Designing a nanobody against a Nif11-like precursor from Archangium

The target is a natural product precursor of the Nif11-like leader peptide family, from Archangium. Its site is mostly helical, with some loop residues, and mixes aromatic and aliphatic side chains with several arginines.

Target sequence: MPREAFERFRALVLGEPELQGQLRDVRDPAAFLELVVRLGGERGCHFTSEEVRAVWQEARHAWYERWP

Starting nanobody sequence: QVQLVESGGGLVQAGGSLRLSCAASGSISNFLSVGWYRQAPGKQRELVAVINGRGRTNYADSVEGRSTISSDNAKNTVYLQLSSLKPEDTAVYYCNAKRPTLLFPDRIEDYWGQGTQVTVSS

Predicted starting complex, target first:
């Protein structure tokens, strides 16, 4: 599942301060997606930018369901 | 980074109206919400009005019935129309945008403008 690979990558990022720094400095969302997909693939976490956008959309939907 | 630029503040007489604008440097359709807060001297910053990305709105009791928040996604701009202004509405008005963190989308980032002064004279 694409969410599982992305979640594995996020867990790796939490343990790697240099990786956190690389991702923090990227301000353009399209460039961020390209970087995250590449860095994920280097670590065996294979996902596409479309799959990451789907995760973003799911989080957005959940937020709107909680909207007061 | 998202940049927010407020405009439309100024000096107005009690009973008057103003329209504040918040222009975003990126697409506002990607935000969870865009809203307006205000801070009067010696007081804490308080919510005025907020609109979410699906068009739902929420208003503070102090301005309900006297304010309208709206968005123009084509212009990446959110408006706050204030009417029947009172001296108590005098404050710096700040635009806020909420957006999920790109890597951890269950976390929310806040972006703030520099503020625009609204002064209501009696």
């Amino acid at each position: 599942m694409p969410r599982e690979a992305f979640e594995r990558f996020r867990a790796l990022v939490l343990g790697e301060p240099e990786l956190q720094g690389q991702l923090r400095d990227v301000r353009d969302p399209a460039a961020f997606l390209e970087l995250v997909v590449r860095l994920g693939g280097e670590r065996g976490c294979h996902f596409t930018s479309e799959e990451v956008r789907a995760v973003w959309q799911e989080a957005r939907h959940a937020w709107y369901e909680r909207w007061p | 980074q998202v940049q927010l630029v407020e405009s439309g503040g100024g000096l107005v007489q009690a009973g008057g109206s103003l329209r504040l604008s918040c222009a975003a440097s990126g697409s506002i359709s990607n935000f969870l919400s865009v809203g307006w807060y205000r801070q009067a001297p010696g007081k804490q910053r308080e919510l005025v009005a907020v609109i979410n990305g699906r068009g739902r709105t929420n208003y503070a009791d102090s301005v309900e019935g006297r304010s309208t928040i709206s968005s123009d996604n084509a212009k990446n701009t959110v408006y706050l129309q204030l009417s029947s202004l009172k001296p108590e509405d005098t404050a710096v008005y700040y635009c806020n945008a909420k957006r999920p963190t790109l890597l951890f989308p269950d976390r929310i980032e806040d972006y703030w403008g520099q503020g625009t002064q609204v002064t209501v004279s009696s």

Every structure and effect described here is computed, by comparing predicted interfaces, and none is measured. Each candidate adds mutations to the reference, the best design so far, and is judged against it. Mutations always belong to the binder, whose binding loops are CDR1, CDR2 and CDR3.

Q: What does G53Y, in CDR2, do to the starting design?

A: It is predicted to diminish binding. The binder's Gly53 makes a backbone hydrogen bond to target Tyr64, whereas the candidate cannot be placed reliably on the target. A bulky ring may not fit here.

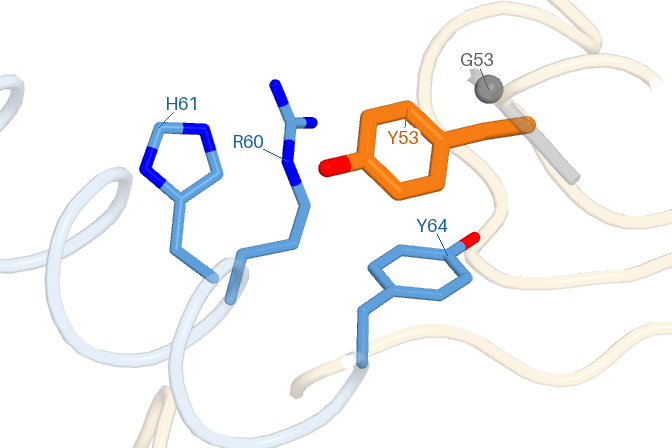
G53Y near target Arg60, His61 and Tyr64, with the old side chain gray, the new one orange and target residues blue. Throughout, dashed lines are the polar contacts of just the one model drawn; only those that persist from model to model count as bonds in the text.

Q: How does N52I in CDR2 fare together with L103Y in CDR3?

A: The modelled interaction gets weaker. Binder Asn52 rests on target Tyr64 and Trp67, and binder Leu103 sits among target Phe6, Phe9, Arg10, Val13 and Phe32. The candidate has no dependable pose, and either mutation could be responsible.

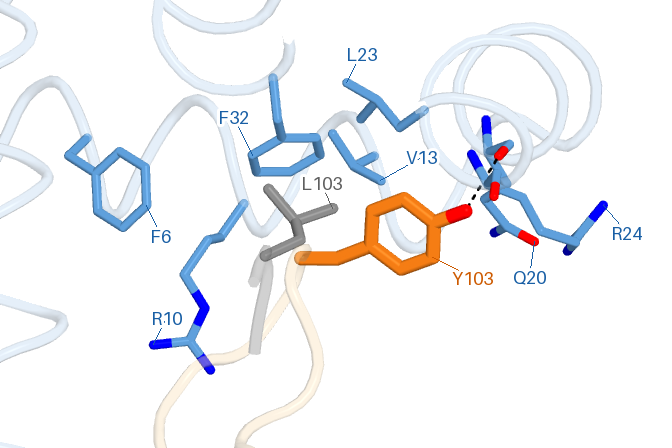
L103Y with nearby target residues, including Phe6, Val13, Leu23 and Phe32.

Q: What follows when N30D puts a negative charge in CDR1?

A: The modelled interface improves, and N30D enters the reference. The asparagine only grazes target Arg60, while the aspartate forms a backbone hydrogen bond with it. Opposite charges may help draw the loop in.

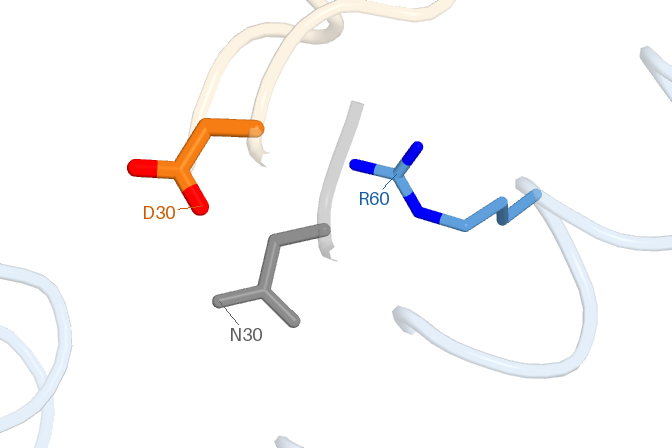
N30D beside target Arg60.

Q: And P100L, in CDR3?

A: This is predicted to boost binding, and it is kept. Proline hardly reaches target Arg60, but leucine lies against target Trp56, Ala59 and Arg60. The added nonpolar packing seems to outweigh binder Pro105 losing touch with target Ala59.

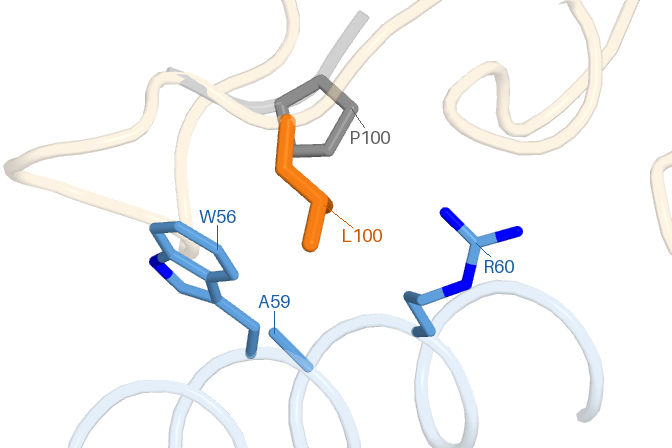
P100L with target Trp56, Ala59 and Arg60.

Q: What if R54I replaces a charged CDR2 side chain with a nonpolar one?

A: The modelled interface deteriorates. Both side chains lean on target Tyr64, and binder Leu32 gains packing there too. However, binder Arg99 loses a hydrogen bond to the backbone of target Arg27, so the cost may be indirect.

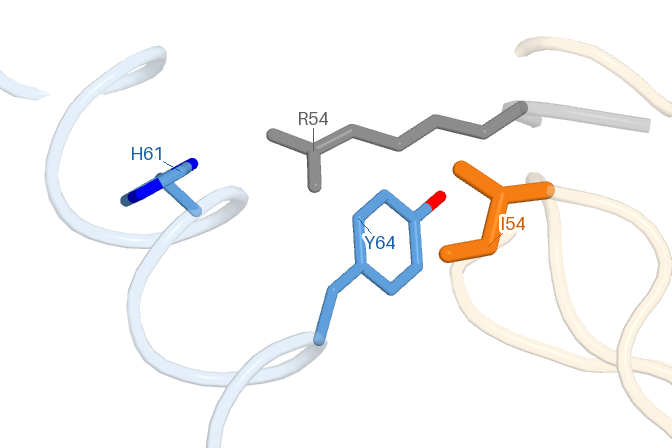
R54I near target His61 and Tyr64.

Q: What comes of pairing S33A in CDR1 with G53S in CDR2?

A: The modelled interaction gets much weaker. Binder Ala33 packs against target Trp63, which the old serine only brushes, and binder Ser53 still hydrogen bonds to target Tyr64. Farther off, binder Arg99 loses its bond to target Arg27 and binder Leu100 leaves target Trp56, suggesting a shifted fit.

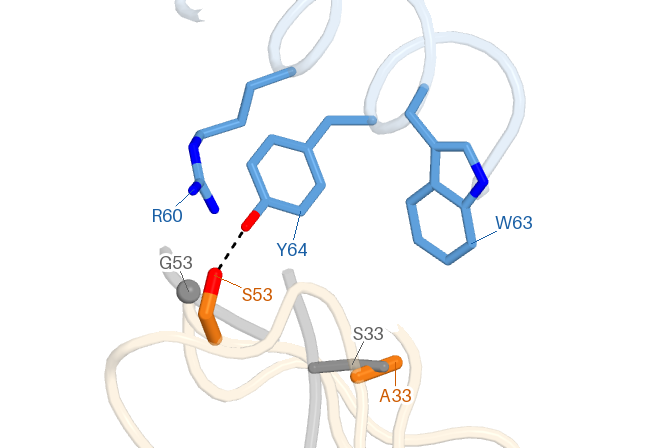
S33A and G53S with target Arg60, Trp63 and Tyr64.

Q: What does G53S do alone?

A: It is predicted to diminish binding sharply, so a large loss does not require S33A. Serine offers a hydrogen bond to target Tyr64 in place of glycine's backbone bond, and the contacts do not explain the drop. Perhaps this version of the loop needs glycine's flexibility.

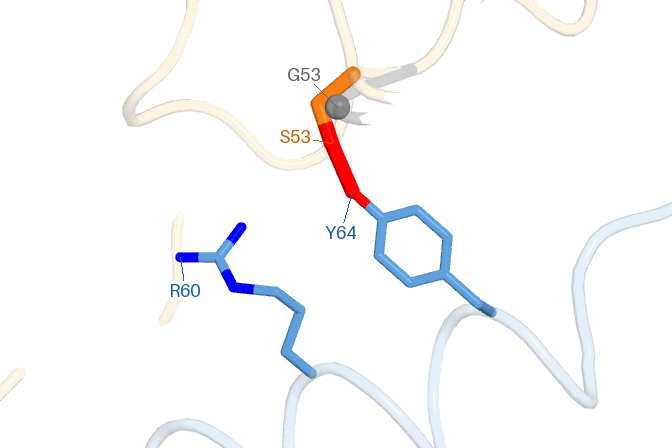
G53S beside target Arg60 and Tyr64.

Q: How about N52T in CDR2 with F104Y in CDR3?

A: The modelled interaction gets stronger, and both mutations carry forward. Threonine preserves asparagine's packing with target Tyr64 and Trp67, while tyrosine keeps target Arg10 and gives up Leu14. Hydrogen bonds involving backbone appear from binder Leu32 to target Tyr64 and from binder Arg56 to target Trp67. These may explain the gain, though neither mutation can be credited alone.

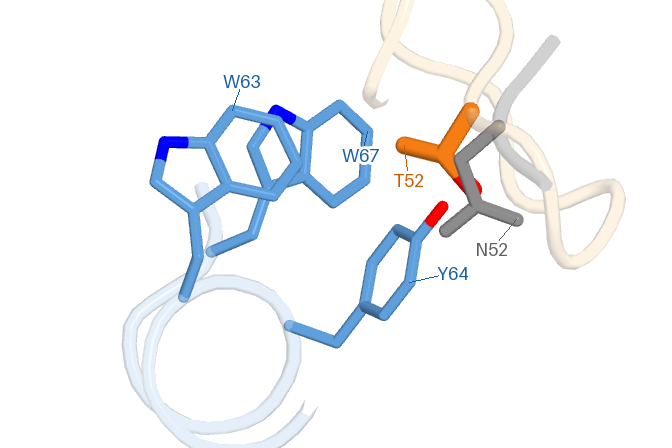
N52T with target Trp63, Tyr64 and Trp67.

Q: What is the effect of L100T in CDR3?

A: The modelled interface deteriorates badly. Leucine covers target Trp56, Ala59 and Arg60, and with threonine no trustworthy pose emerges. As with proline, the shorter side chain probably cannot span this patch.

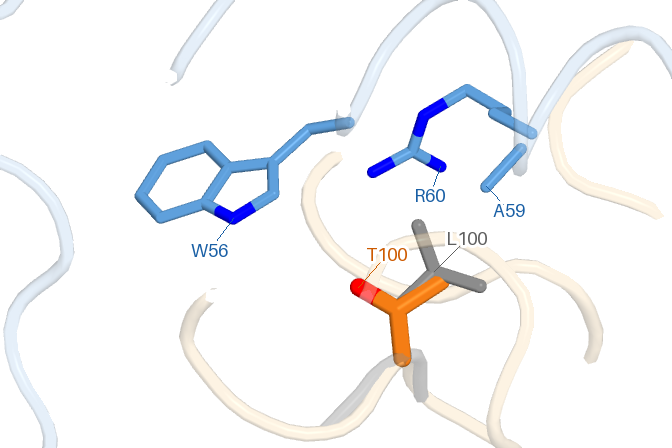
L100T laid onto the reference's pose, near target Trp56, Ala59 and Arg60.

Q: What happens when G53S is combined with N58K, also in CDR2?

A: Predicted binding is about the same, and the reference stands. Binder Ser53 hydrogen bonds to target Arg60 as well as Tyr64, and lysine, like asparagine, rests on target Trp67. Binder Leu32 and Thr52 lose contacts with target Tyr64. Either N58K or the changed reference might explain why serine is tolerated here.

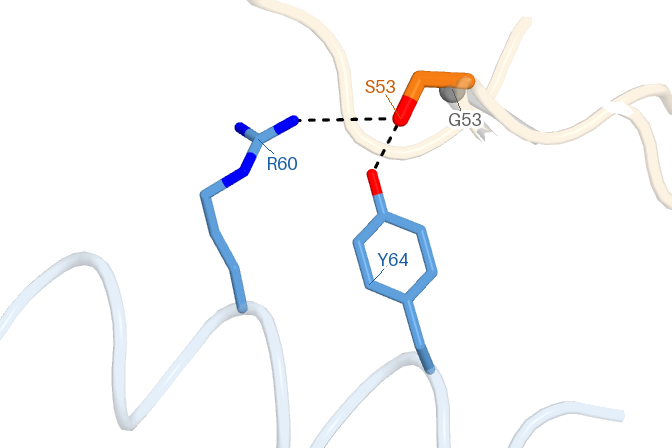
G53S with target Arg60 and Tyr64.

Q: How do the CDR3 mutations R99Q and T101N work out?

A: Together they are predicted to boost binding, and both join the reference. Glutamine only skims target Arg27, giving up arginine's hydrogen bond to its backbone, and binder position 101 has no lasting contact before or after. The contacts do not explain the gain, though less positive charge near target Arg27 might contribute.

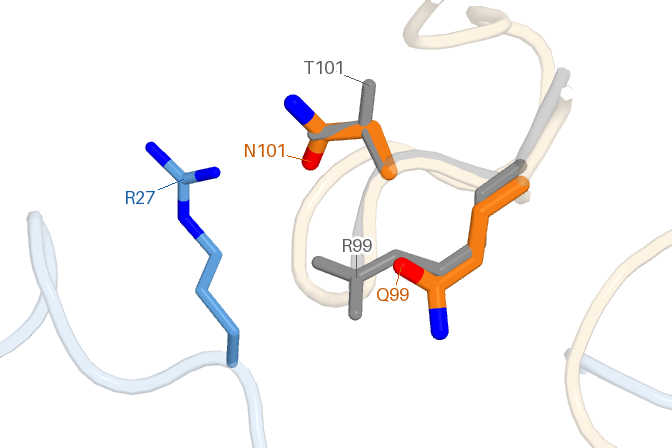
R99Q and T101N with target Arg27.

Q: What about T57W in CDR2 plus L103Y in CDR3?

A: The modelled interaction gets far weaker. Binder position 57 scarcely meets target Trp67 either way. Binder Tyr103 loses leucine's contact with target Phe6 and gains a backbone hydrogen bond with target Arg10, while binder Tyr104 loses its own. A hydroxyl may suit this largely nonpolar pocket poorly, but L103Y is not tested alone.

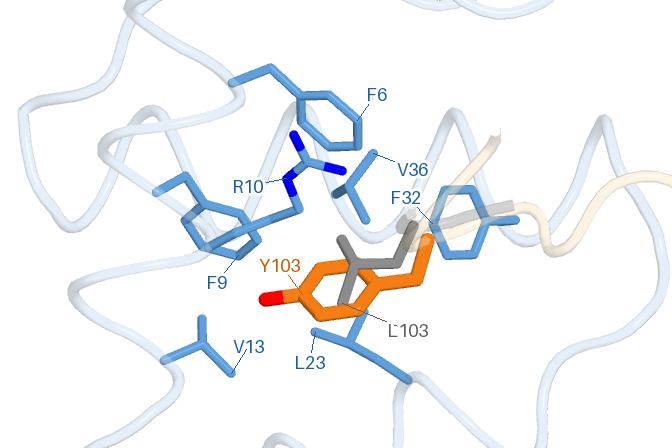
L103Y among target residues including Phe6, Phe9, Arg10 and Phe32.

Q: Where do L102W and Y104E, both in CDR3, lead?

A: They are predicted to diminish binding greatly. Tryptophan keeps target Phe32 and Trp56 but loses leucine's packing with target Arg27 and its backbone hydrogen bond to Trp56. Glutamate trades target Arg10 for Leu14. Between them, binder Leu103 parts from target Phe6, Phe9 and Leu23, which suggests that the pair unseats the loop.

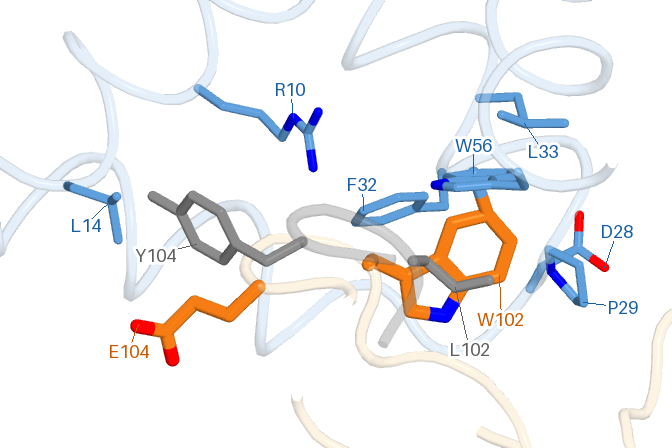
L102W and Y104E near target Arg10, Leu14, Phe32 and Trp56.

Q: What if CDR1 takes S29E and S33M?

A: The modelled interface deteriorates. Binder Glu29 brushes target Arg60, where serine has no stable contact, and binder Met33 extends a faint touch on target Trp63 into packing with Trp63 and Trp67. Hydrogen bonds also appear elsewhere, so the contacts leave this loss unexplained.

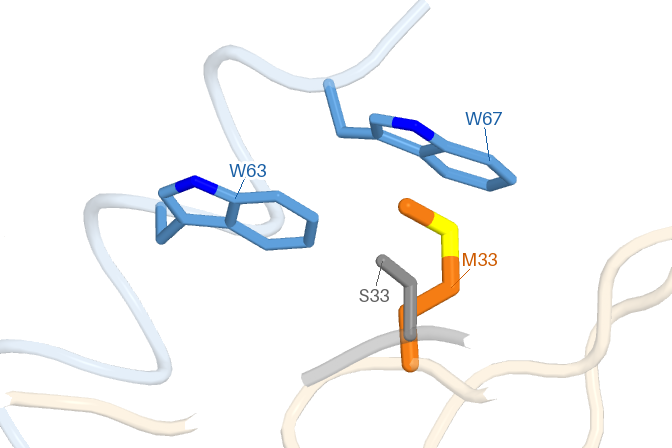
S33M beside target Trp63 and Trp67.

Q: How does S29I in CDR1 fare with T57P in CDR2?

A: The modelled interaction gets much weaker. Binder position 29 has no steady partner in either form, and position 57 loses only a glancing contact with target Trp67. Proline might distort the CDR2 backbone, but the two effects cannot be separated.

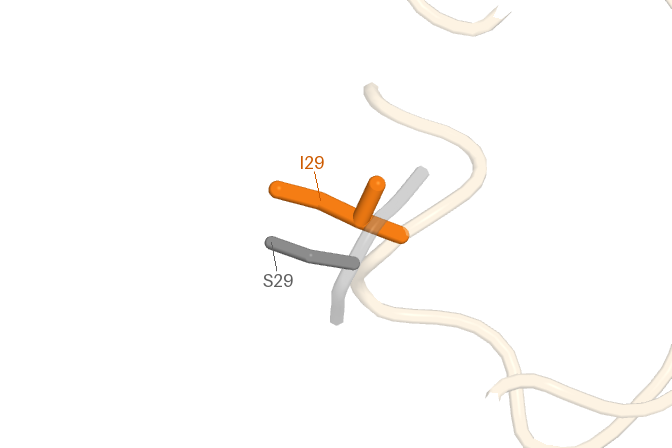
S29I, with no target residue close enough to draw.

Q: What results from enlarging side chains in CDR2 and CDR3 with T52L and L103F?

A: The pair is predicted to diminish binding. Both positions keep their partners, with leucine adding target Trp63 and phenylalanine adding target Val36. Crowding is possible, although the contacts show no clear cause: touching more residues need not mean fitting better.

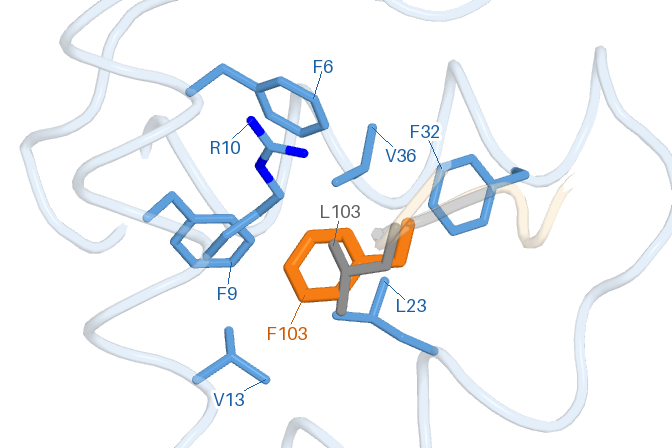
L103F among target residues including Phe6, Phe9, Phe32 and Val36.

Q: What does P105Q do in CDR3?

A: The modelled interface deteriorates. Glutamine keeps proline's contact with target Trp56, adds Val55 and Ala59, and hydrogen bonds to target Arg10. Yet binder Gly53, Leu100 and Leu103 lose contacts with target Tyr64, Trp56 and Leu23, respectively. Proline's rigidity may help hold the wider interface in place.

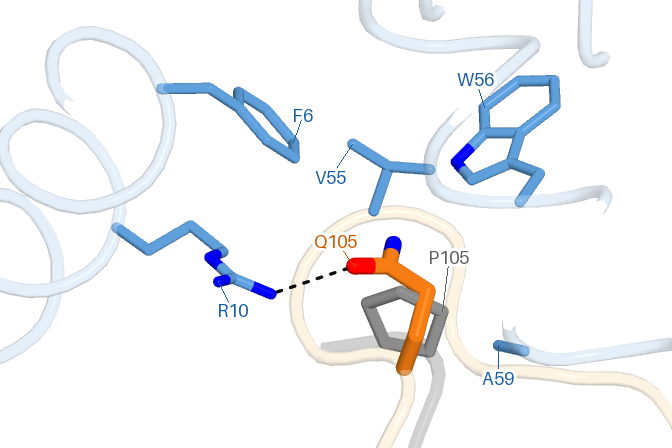
P105Q with target Arg10, Val55, Trp56 and Ala59.

Q: What if Q99F brings an aromatic ring into CDR3?

A: The modelled interaction is essentially unchanged, so glutamine stays. Its faint contact with target Arg27 disappears and phenylalanine finds no stable partner, suggesting that this contact matters little.

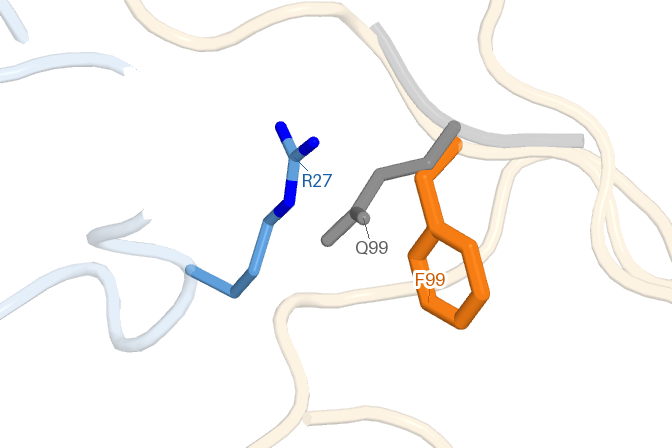
Q99F near target Arg27.

Q: And L102F, in the same loop?

A: Predicted binding holds about level, and the reference keeps leucine. Phenylalanine retains the packing with target Arg27, Phe32 and Trp56 and the backbone hydrogen bond to Trp56. It also reaches target Pro29, without evident benefit.

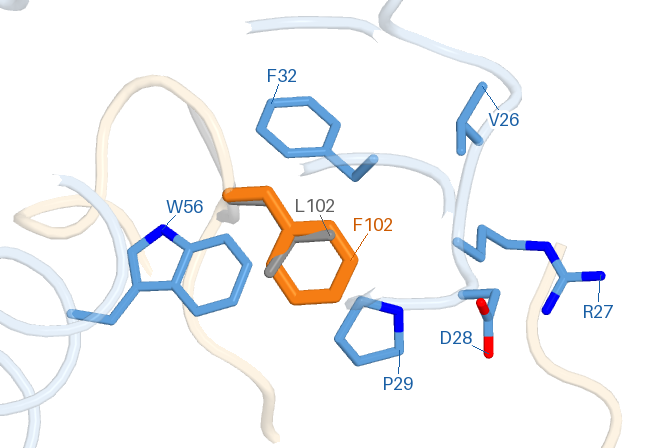
L102F with target Arg27, Pro29, Phe32 and Trp56.

The best design overall carries N30D, N52T, R99Q, P100L, T101N and F104Y. Its modelled interaction is far stronger than that of the start, and its interface is predicted with confidence.

Final sequence: QVQLVESGGGLVQAGGSLRLSCAASGSISDFLSVGWYRQAPGKQRELVAVITGRGRTNYADSVEGRSTISSDNAKNTVYLQLSSLKPEDTAVYYCNAKQLNLLYPDRIEDYWGQGTQVTVSS

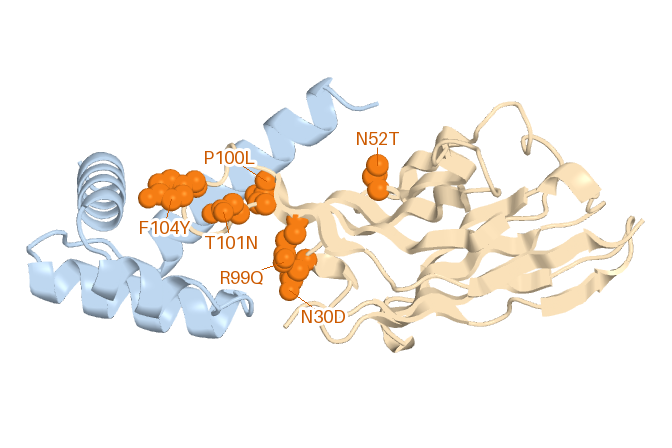
The final complex, with the target pale blue, the binder pale orange and side chains that differ from the start as orange spheres.

The predictions favor a binder whose CDR3 lays nonpolar side chains on the target's aromatic surface. Binder Leu100 covers target Trp56, Ala59 and Arg60, and does better than proline or threonine. Binder position 102 takes leucine or phenylalanine against target Phe32 and Trp56. Binder Leu103 occupies the pocket around target Phe6, Phe9, Val13, Leu23 and Phe32, followed by binder Tyr104 on target Arg10 and binder Pro105 on target Trp56.

Around target Tyr64 and Trp67, the predictions favor a CDR2 with compact Thr52 and Gly53 and with Arg54 retained. In CDR1, Leu32 meets target Arg60, Trp63 and Tyr64, and aspartate is preferred to asparagine at position 30, although in the final model it lies against target Pro29 instead of bonding to Arg60. An uncharged binder residue 99 appears suitable near target Arg27, at least alongside T101N.

The models argue against tyrosine at binder position 53 and make serine there a risk. Candidates with an aromatic residue at binder position 103, with L102W plus Y104E, or with S29E plus S33M or S29I plus T57P also fare worse, though that evidence comes only from paired mutations. Extra contacts alone are a poor guide to predicted binding, especially when existing ones are lost to make them.